Changing a minibinder against a zf-HC2 domain-containing protein

The target is a zf-HC2 domain-containing protein from Patulibacter, and the sequence used here may be just one domain of it. Its binding site combines helical surface with proline-rich loops from near both ends of the chain.

Target sequence: MPPGSPTPRASSPRVSPPPVTSDGLRDGDPFVLATLVAAHGGDVLVYAREVAPPDEALRMAAAVFVDLRLAVLSGDDLAEDVDAALLSATRRVAARQAENPFRPGEHRRPTTRTTVCDRFPRLLTAWADHRLPRADAVRLREHVVDCPDCDALNVAFDRAETAYRDGPPAELAPEETGALVAAMALASPG

The starting binder has 64 residues, forming four strands and a helix: SFLPLYYDEDVNVLITANELYDGSWKVRVFRRIGGLTVSSKRAKDEEDAERIADEIYEEIKRAQ

Backbone model:
Amino acid sequence: MPPGSPTPRASSPRVSPPPVTSDGLRDGDPFVLATLVAAHGGDVLVYAREVAPPDEALRMAAAVFVDLRLAVLSGDDLAEDVDAALLSATRRVAARQAENPFRPGEHRRPTTRTTVCDRFPRLLTAWADHRLPRADAVRLREHVVDCPDCDALNVAFDRAETAYRDGPPAELAPEETGALVAAMALASPG
Amino acid sequence: SFLPLYYDEDVNVLITANELYDGSWKVRVFRRIGGLTVSSKRAKDEEDAERIADEIYEEIKRAQ
């Protein structure tokens, strides 16, 4: 028996990383943030690729993690289901992207879309989150039948949901992983 | 599949691994040396990912 064998410190077991907790997200613990991004960043990015231009997908993915952390900072609790909270944040951000497609430097065109068209991405994500009242869900279904542009959005969101749930995650390069963590950390009020 | 492999605050390291769709694995090493840094290495399977993570962790501990 070798003498003087060191005892490992209690905080460093091989298979026990910090859990992703509301407190860790709130505090901006870098390793909690990194764990969340390592586990889920590829899924968020494949969702983003279905609903955003290719050159904006990583920015959208960053906005998802920021949105999630801001929800925790405002008092939401992730303890029961991080996966559900992340998908809900993904849907919110995707809806905002679809409602506001203007990019810096692009000339904005006048729109003649109806009020339902303007709100359609937000209504669709509320429906996916089971937060849409029944009367509004009926109007949403009727609108999709009658509006090719909103039907196209519905198709894009359906592809995104499928890619997130069933498709392979995107491979994140180290710089992309670091960018997502950094964006989330900078969302901290401090 | 996602595996948290090492977390050690004394040497400021987190090592994770996840399966890619082609059956290979990616090992990620997060360090806090003046800020968060990320590096990665591809592994051929889960056992290889664990071996790579063990090697990286021991190297980091030795450098202390």

The structures and binding effects described here may be plausible, but all are computed and none is measured. Each round changes the parent sequence, meaning the best binder so far, and is judged against it.

Round 1 changes Leu14 to Ile and Ser40 to Thr. This binder is predicted to underperform the parent sequence by a wide margin. In the parent, Leu14 on strand 2 rests against the target's Phe31, while Ser40 on strand 4 only grazes the target's Pro174. Both replacements branch close to the backbone and may crowd the interface, but the variant has no reliable modelled position, and this round cannot separate their effects.

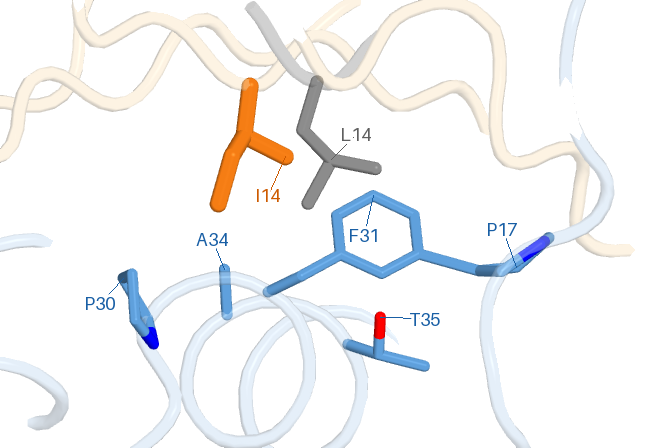
Leu14 to Ile near the target's Pro17, Phe31 and Ala34, with the old side chain gray, the new one orange and target residues blue. Throughout, dashed lines are the polar contacts of just the one model drawn; the discussion ignores those that don't recur across predictions.

Round 2 changes Tyr7 to Glu, and the computed result is much weaker binding. Tyr7 on strand 1 lies against the target's Pro17, Pro18 and Phe31, and with glutamate the binder finds no convincing placement. Aromatic rings stack well on prolines and on each other, so a charged carboxylate is probably a poor substitute on this nonpolar patch.

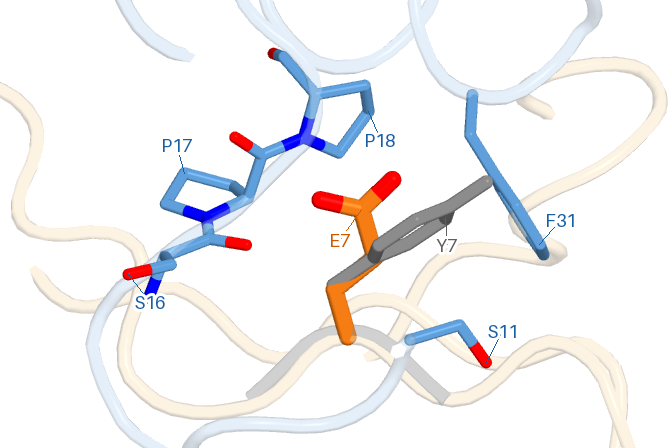
Tyr7 to Glu, overlaid on the parent's pose, with the target's Pro17, Pro18 and Phe31.

Round 3 changes Asp8 to Trp and Ser39 to Tyr. Together they push predicted binding sharply downward. Asp8 on strand 1 has no lasting contact with the target, and Ser39 on strand 4 just brushes the target's Pro174. The variant cannot be docked with confidence. Two large rings may be hard to accommodate, though the old contacts explain little.

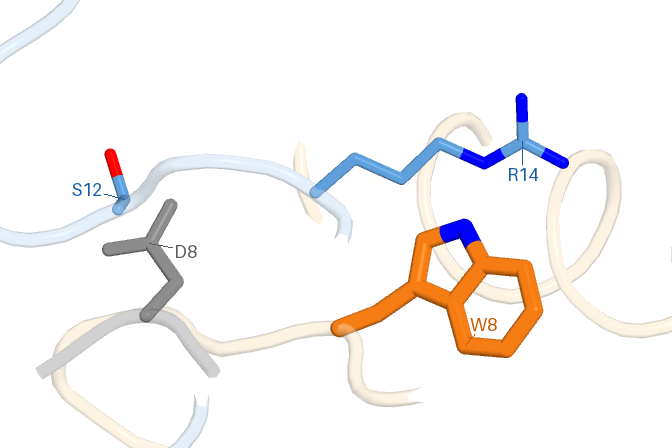
Asp8 to Trp, overlaid on the parent's pose, with the target's Ser12 and Arg14.

Round 4 changes Leu14 to Ile alone, which seems to diminish predicted affinity greatly. Again no dependable complex emerges, so this change suffices for a loss like that of round 1. Leucine and isoleucine are the same size but branch at different carbons, which suggests that the contact with the target's Phe31 depends on shape as well as hydrophobicity.

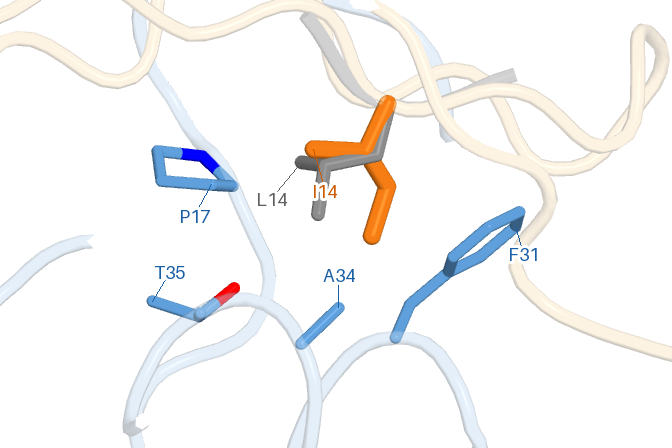
Leu14 to Ile, overlaid on the parent's pose, with the target's Pro17, Phe31, Ala34 and Thr35.

Round 5 changes Arg32 to Lys and Ile56 to Thr. The resulting binder is predicted to outbind the parent. On strand 3, Lys32 lies against the target's Pro30 and Phe31 just as arginine does, while position 56 in the helix makes no steady target contact with either residue. The binder's Leu14 gains a contact with the target's Pro17. The slimmer lysine may let the sheet settle more closely, but neither change can be credited alone. Both enter the parent sequence.

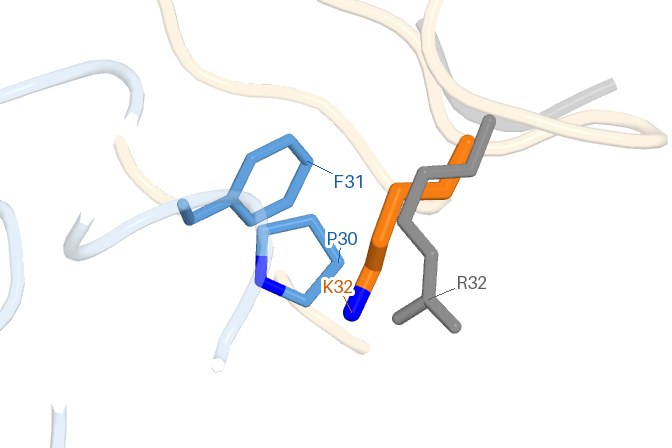
Arg32 to Lys beside the target's Pro30 and Phe31.

Round 6 changes Glu9 to Asp and Asp54 to Glu, for which the computation gives far weaker binding. In the current parent, the binder's loop residue Glu9 sits near the like-charged Asp29 of the target, and Asp54 in the binder's helix forms a salt bridge with the target's Arg9. The variant's placement is uncertain. Both charges are preserved, so side-chain length may matter at one position or both.

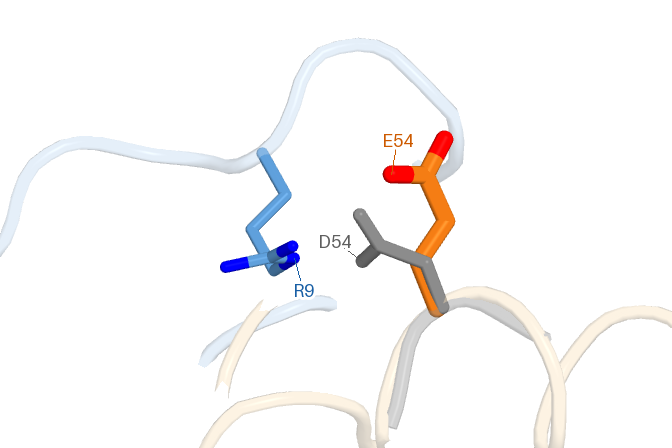
Asp54 to Glu, overlaid on the parent's pose, with the target's Arg9.

Round 7 changes Tyr6 to Gln, and this drives predicted binding steeply down. Tyr6 on strand 1 only skims the target's Arg9, Ser12, Arg14 and Val15, yet with glutamine there is no trustworthy model of the complex. Such light contacts do not account for the loss. Perhaps the ring offers a broad surface to this target loop, or supports the binder's own fold.

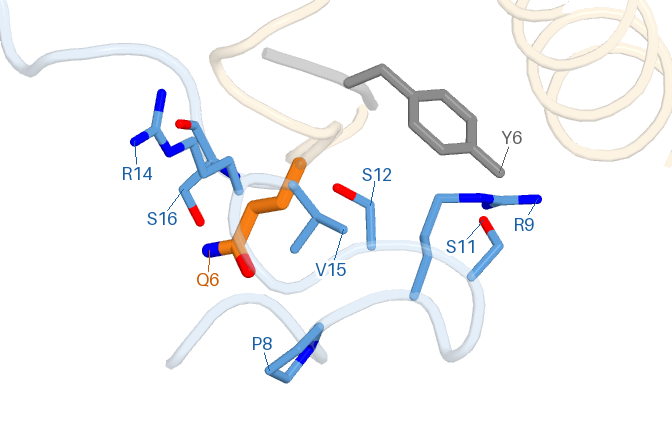
Tyr6 to Gln, overlaid on the parent's pose, with the target's Arg9, Ser12, Arg14 and Val15.

Round 8 changes Pro4 to Val, which appears to cut modelled affinity severely. Pro4 on strand 1 nestles against the target's Pro17, whereas the valine variant has no well-defined pose. Valine is similarly small and nonpolar, so what is missing may be the ring's shape or its restraint on the backbone.

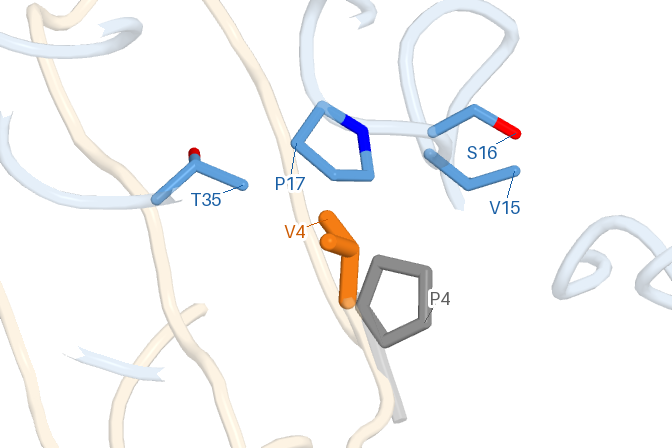
Pro4 to Val, overlaid on the parent's pose, with the target's Val15, Ser16, Pro17 and Thr35.

Round 9 changes Tyr6 to Gln and Arg28 to Tyr. This binder is expected to fall far short of the parent. Besides the light contacts of Tyr6, the parent has a hydrogen bond from Arg28 on strand 3 to the backbone of the target's Leu172. The variant cannot be placed reliably. Since Gln6 alone already causes a large loss, the round says little about Tyr28.

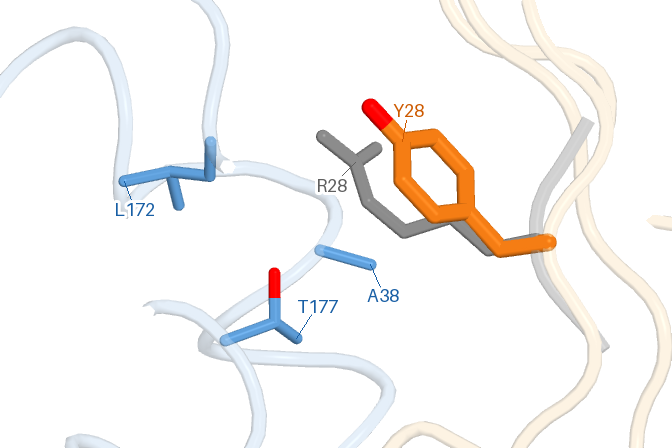
Arg28 to Tyr, overlaid on the parent's pose, with the target's Ala38, Leu172 and Thr177.

Round 10 changes Lys26 to Val, and the computed outcome is tighter binding. Lys26 on strand 3 hydrogen-bonds to the backbone of the target's Leu172 in the starting design, but in the current parent it hardly reaches the target's Glu171 and Leu172. Valine makes no steady target contact. Instead, the binder's Glu9 now touches the target's Phe31, and its Leu14 touches the target's Ala34. Valine favors strands, so it may help indirectly by steadying the sheet. Val26 is carried forward.

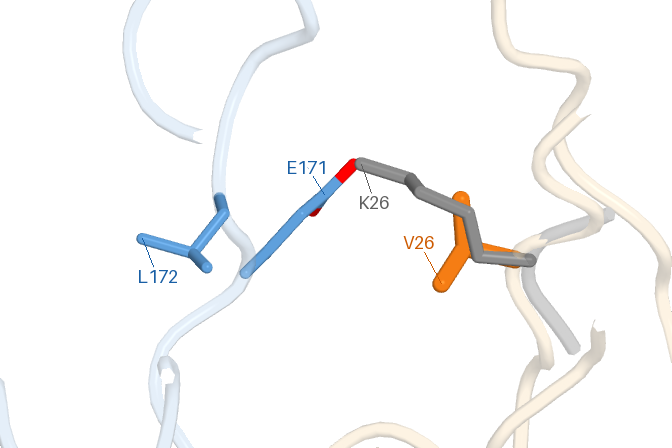
Lys26 to Val near the target's Glu171 and Leu172.

Round 11 changes Leu14 to Val, sending predicted binding far lower. Leu14 now rests on the target's Phe31 and Ala34, and with valine no credible docking is found. Like isoleucine, valine branches right next to the backbone, and it is also shorter. Both results suggest that this patch suits leucine's more distant fork.

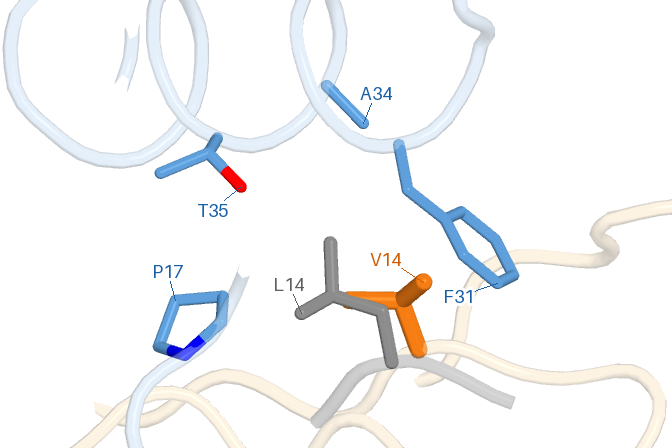
Leu14 to Val, overlaid on the parent's pose, with the target's Pro17, Phe31, Ala34 and Thr35.

Round 12 changes Val38 to Leu and Arg42 to His. The pair seems to reduce computed affinity drastically. On strand 4, Val38 fits against the target's Pro174 and Thr177, and Arg42 forms a salt bridge with the target's Glu171. The variant's position is unresolved. Leucine may be too bulky, and the shorter, mostly neutral histidine is unlikely to keep the salt bridge, but either change could be responsible.

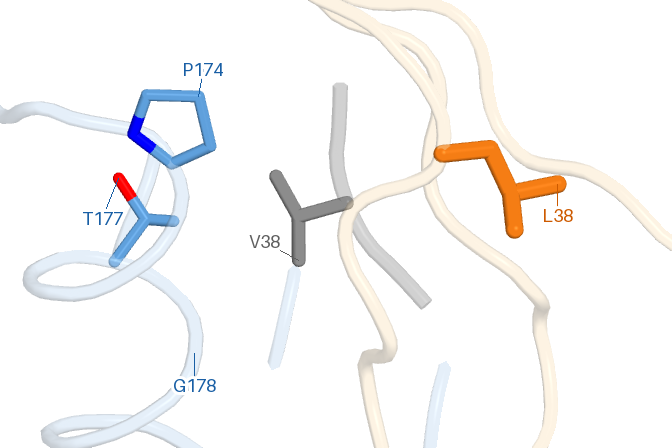
Val38 to Leu, overlaid on the parent's pose, with the target's Pro174, Thr177 and Gly178.

Round 13 changes Val38 to Glu, giving a binder predicted to underperform the parent. Glutamate still lies against the target's Pro174 and Thr177, but contacts disappear elsewhere: the binder's Glu9, Leu14 and Thr16 lose the target's Phe31, Ala34 and Ala38, respectively. A longer, charged side chain here may nudge the sheet away from that helix.

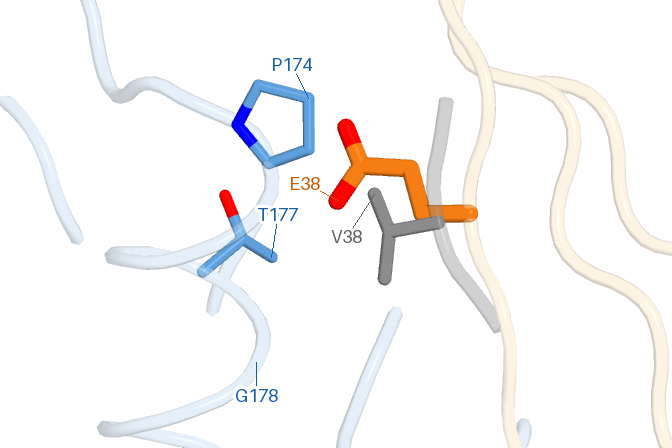
Val38 to Glu beside the target's Pro174, Thr177 and Gly178.

Round 14 changes Tyr6 to Pro, and the calculation points to much weaker binding. In this parent Tyr6 leans on the target's Pro13, while the proline variant yields no firm pose. As with glutamine, the aromatic ring is gone. Proline also lacks a backbone amide hydrogen and could disrupt strand 1.

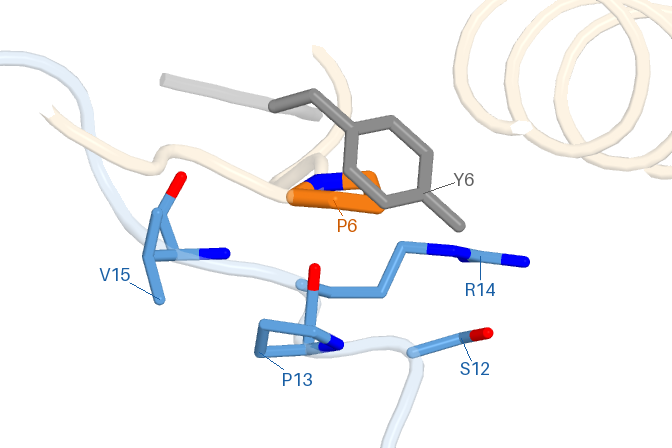
Tyr6 to Pro, overlaid on the parent's pose, with the target's Ser12, Pro13, Arg14 and Val15.

Round 15 changes Arg28 to Tyr alone, which pushes predicted binding upward. Tyrosine keeps the hydrogen bond to the backbone of the target's Leu172 and also packs against that residue. Elsewhere, the binder's Asn18 gains a hydrogen bond to the backbone of the target's Ala38, and its Ser40 settles on the target's Pro174. Tyrosine probably suits this spot because it pairs a polar tip with a nonpolar ring. Tyr28 joins the parent sequence, and round 9 shows how a damaging partner can hide a useful change.

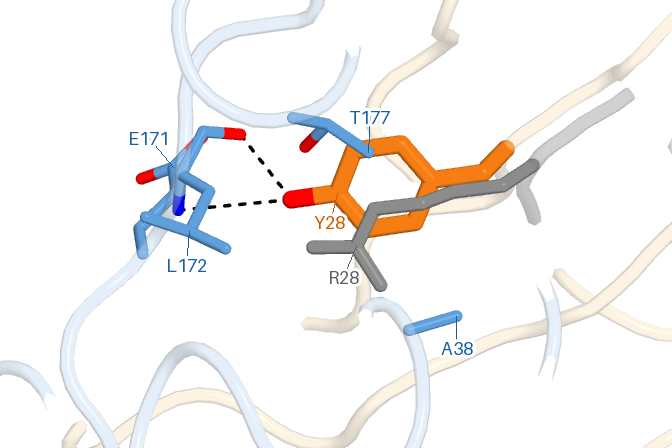
Arg28 to Tyr among the target's Ala38, Glu171, Leu172 and Thr177.

Round 16 changes Glu9 to Lys, which seems to leave predicted affinity about intact. The binder's Glu9 touches the target's Phe31 but also sits near the target's negative Asp29, whereas lysine makes no steady contact. Relief from repulsion may offset the lost packing, or neither may matter much. The parent keeps Glu9.

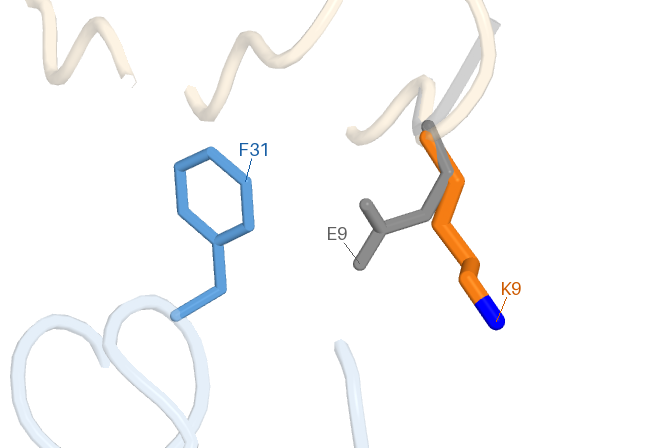
Glu9 to Lys near the target's Phe31.

Round 17 changes Leu20 to Ile and Phe30 to Tyr. This binder is modelled as weaker than the parent. Ile20 on strand 2 touches the target's Glu171 as leucine does. On strand 3, Tyr30 retains phenylalanine's contacts with the target's Ala34, Ala38 and Thr177 but loses the one with Phe31. The binder's Asn18 also loses its hydrogen bond, although its Val26 now reaches the target's Glu171. The added hydroxyl may fit poorly in these largely nonpolar surroundings, but Ile20 could contribute too.

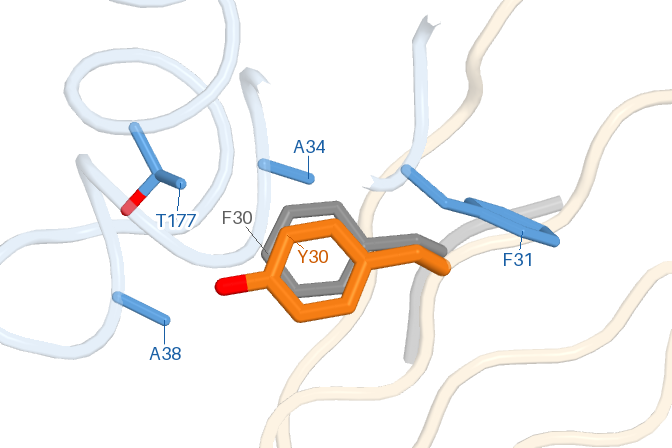
Phe30 to Tyr among the target's Phe31, Ala34, Ala38 and Thr177.

Round 18 changes Tyr6 to Glu, and computed binding is far weaker. Tyr6 here lies along the target's Arg14. Glutamate might in principle pair with that arginine, yet no convincing complex forms. With glutamine and proline faring similarly, the likeliest common cause is loss of the tyrosine ring, even though its modelled partner shifts from one parent to the next.

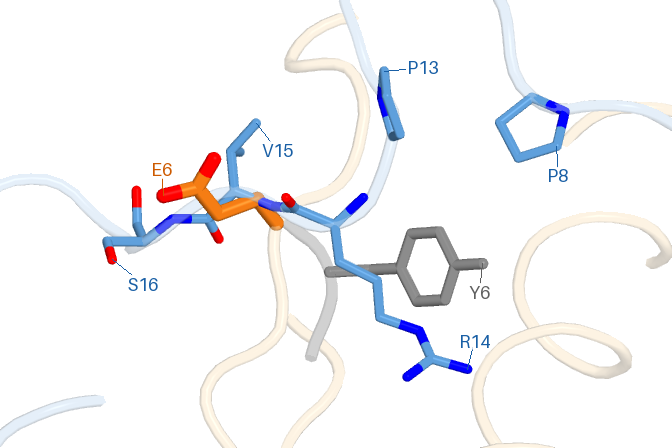
Tyr6 to Glu, overlaid on the parent's pose, with the target's Pro13, Arg14 and Val15.

The best design overall comes from round 15 and carries Lys26 to Val, Arg28 to Tyr, Arg32 to Lys and Ile56 to Thr. It is predicted to bind far better than the starting binder, with a confidently modelled interface.

Final sequence: SFLPLYYDEDVNVLITANELYDGSWVVYVFRKIGGLTVSSKRAKDEEDAERIADETYEEIKRAQ

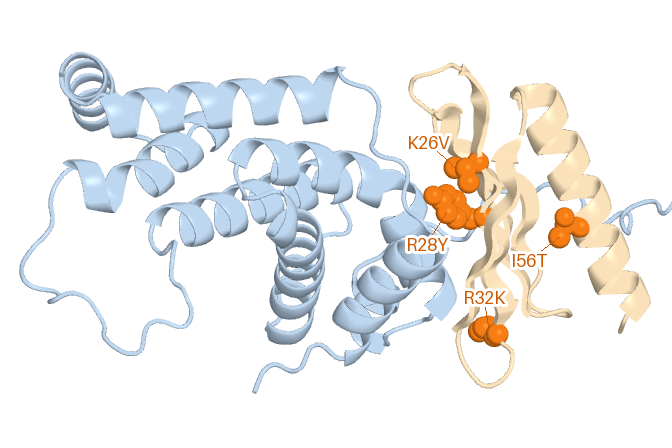
The final complex, with the target pale blue, the binder pale orange and the side chains that differ from the start as orange spheres.

For this target, the predictions favor a closely fitted, largely nonpolar sheet over Phe31 and the nearby prolines. On the binder, that means proline at 4 and tyrosine at 7 against the target's Pro17, tyrosine at 6 beside the target's early loop, and leucine at 14 against its Phe31. The binder's Phe30, Lys32 and Leu36 also surround Phe31, though none is tested alone. At the target's other end, the models favor compact valine at binder position 38 against Pro174 and Thr177, and tyrosine at 28 to both hydrogen-bond with and cover Leu172. A strand-friendly valine at 26 is favored without any steady contact.

The final model also keeps salt bridges from the binder's Arg42 and Asp54 to the target's Glu171 and Arg14, although their individual value is untested, and binder position 9 tolerates either charge. The predictions argue against giving up the rings at 4, 6 and 7, putting a negative charge at 7 or 38, or branching next to the backbone at 14, where even a conservative swap is computed to be costly.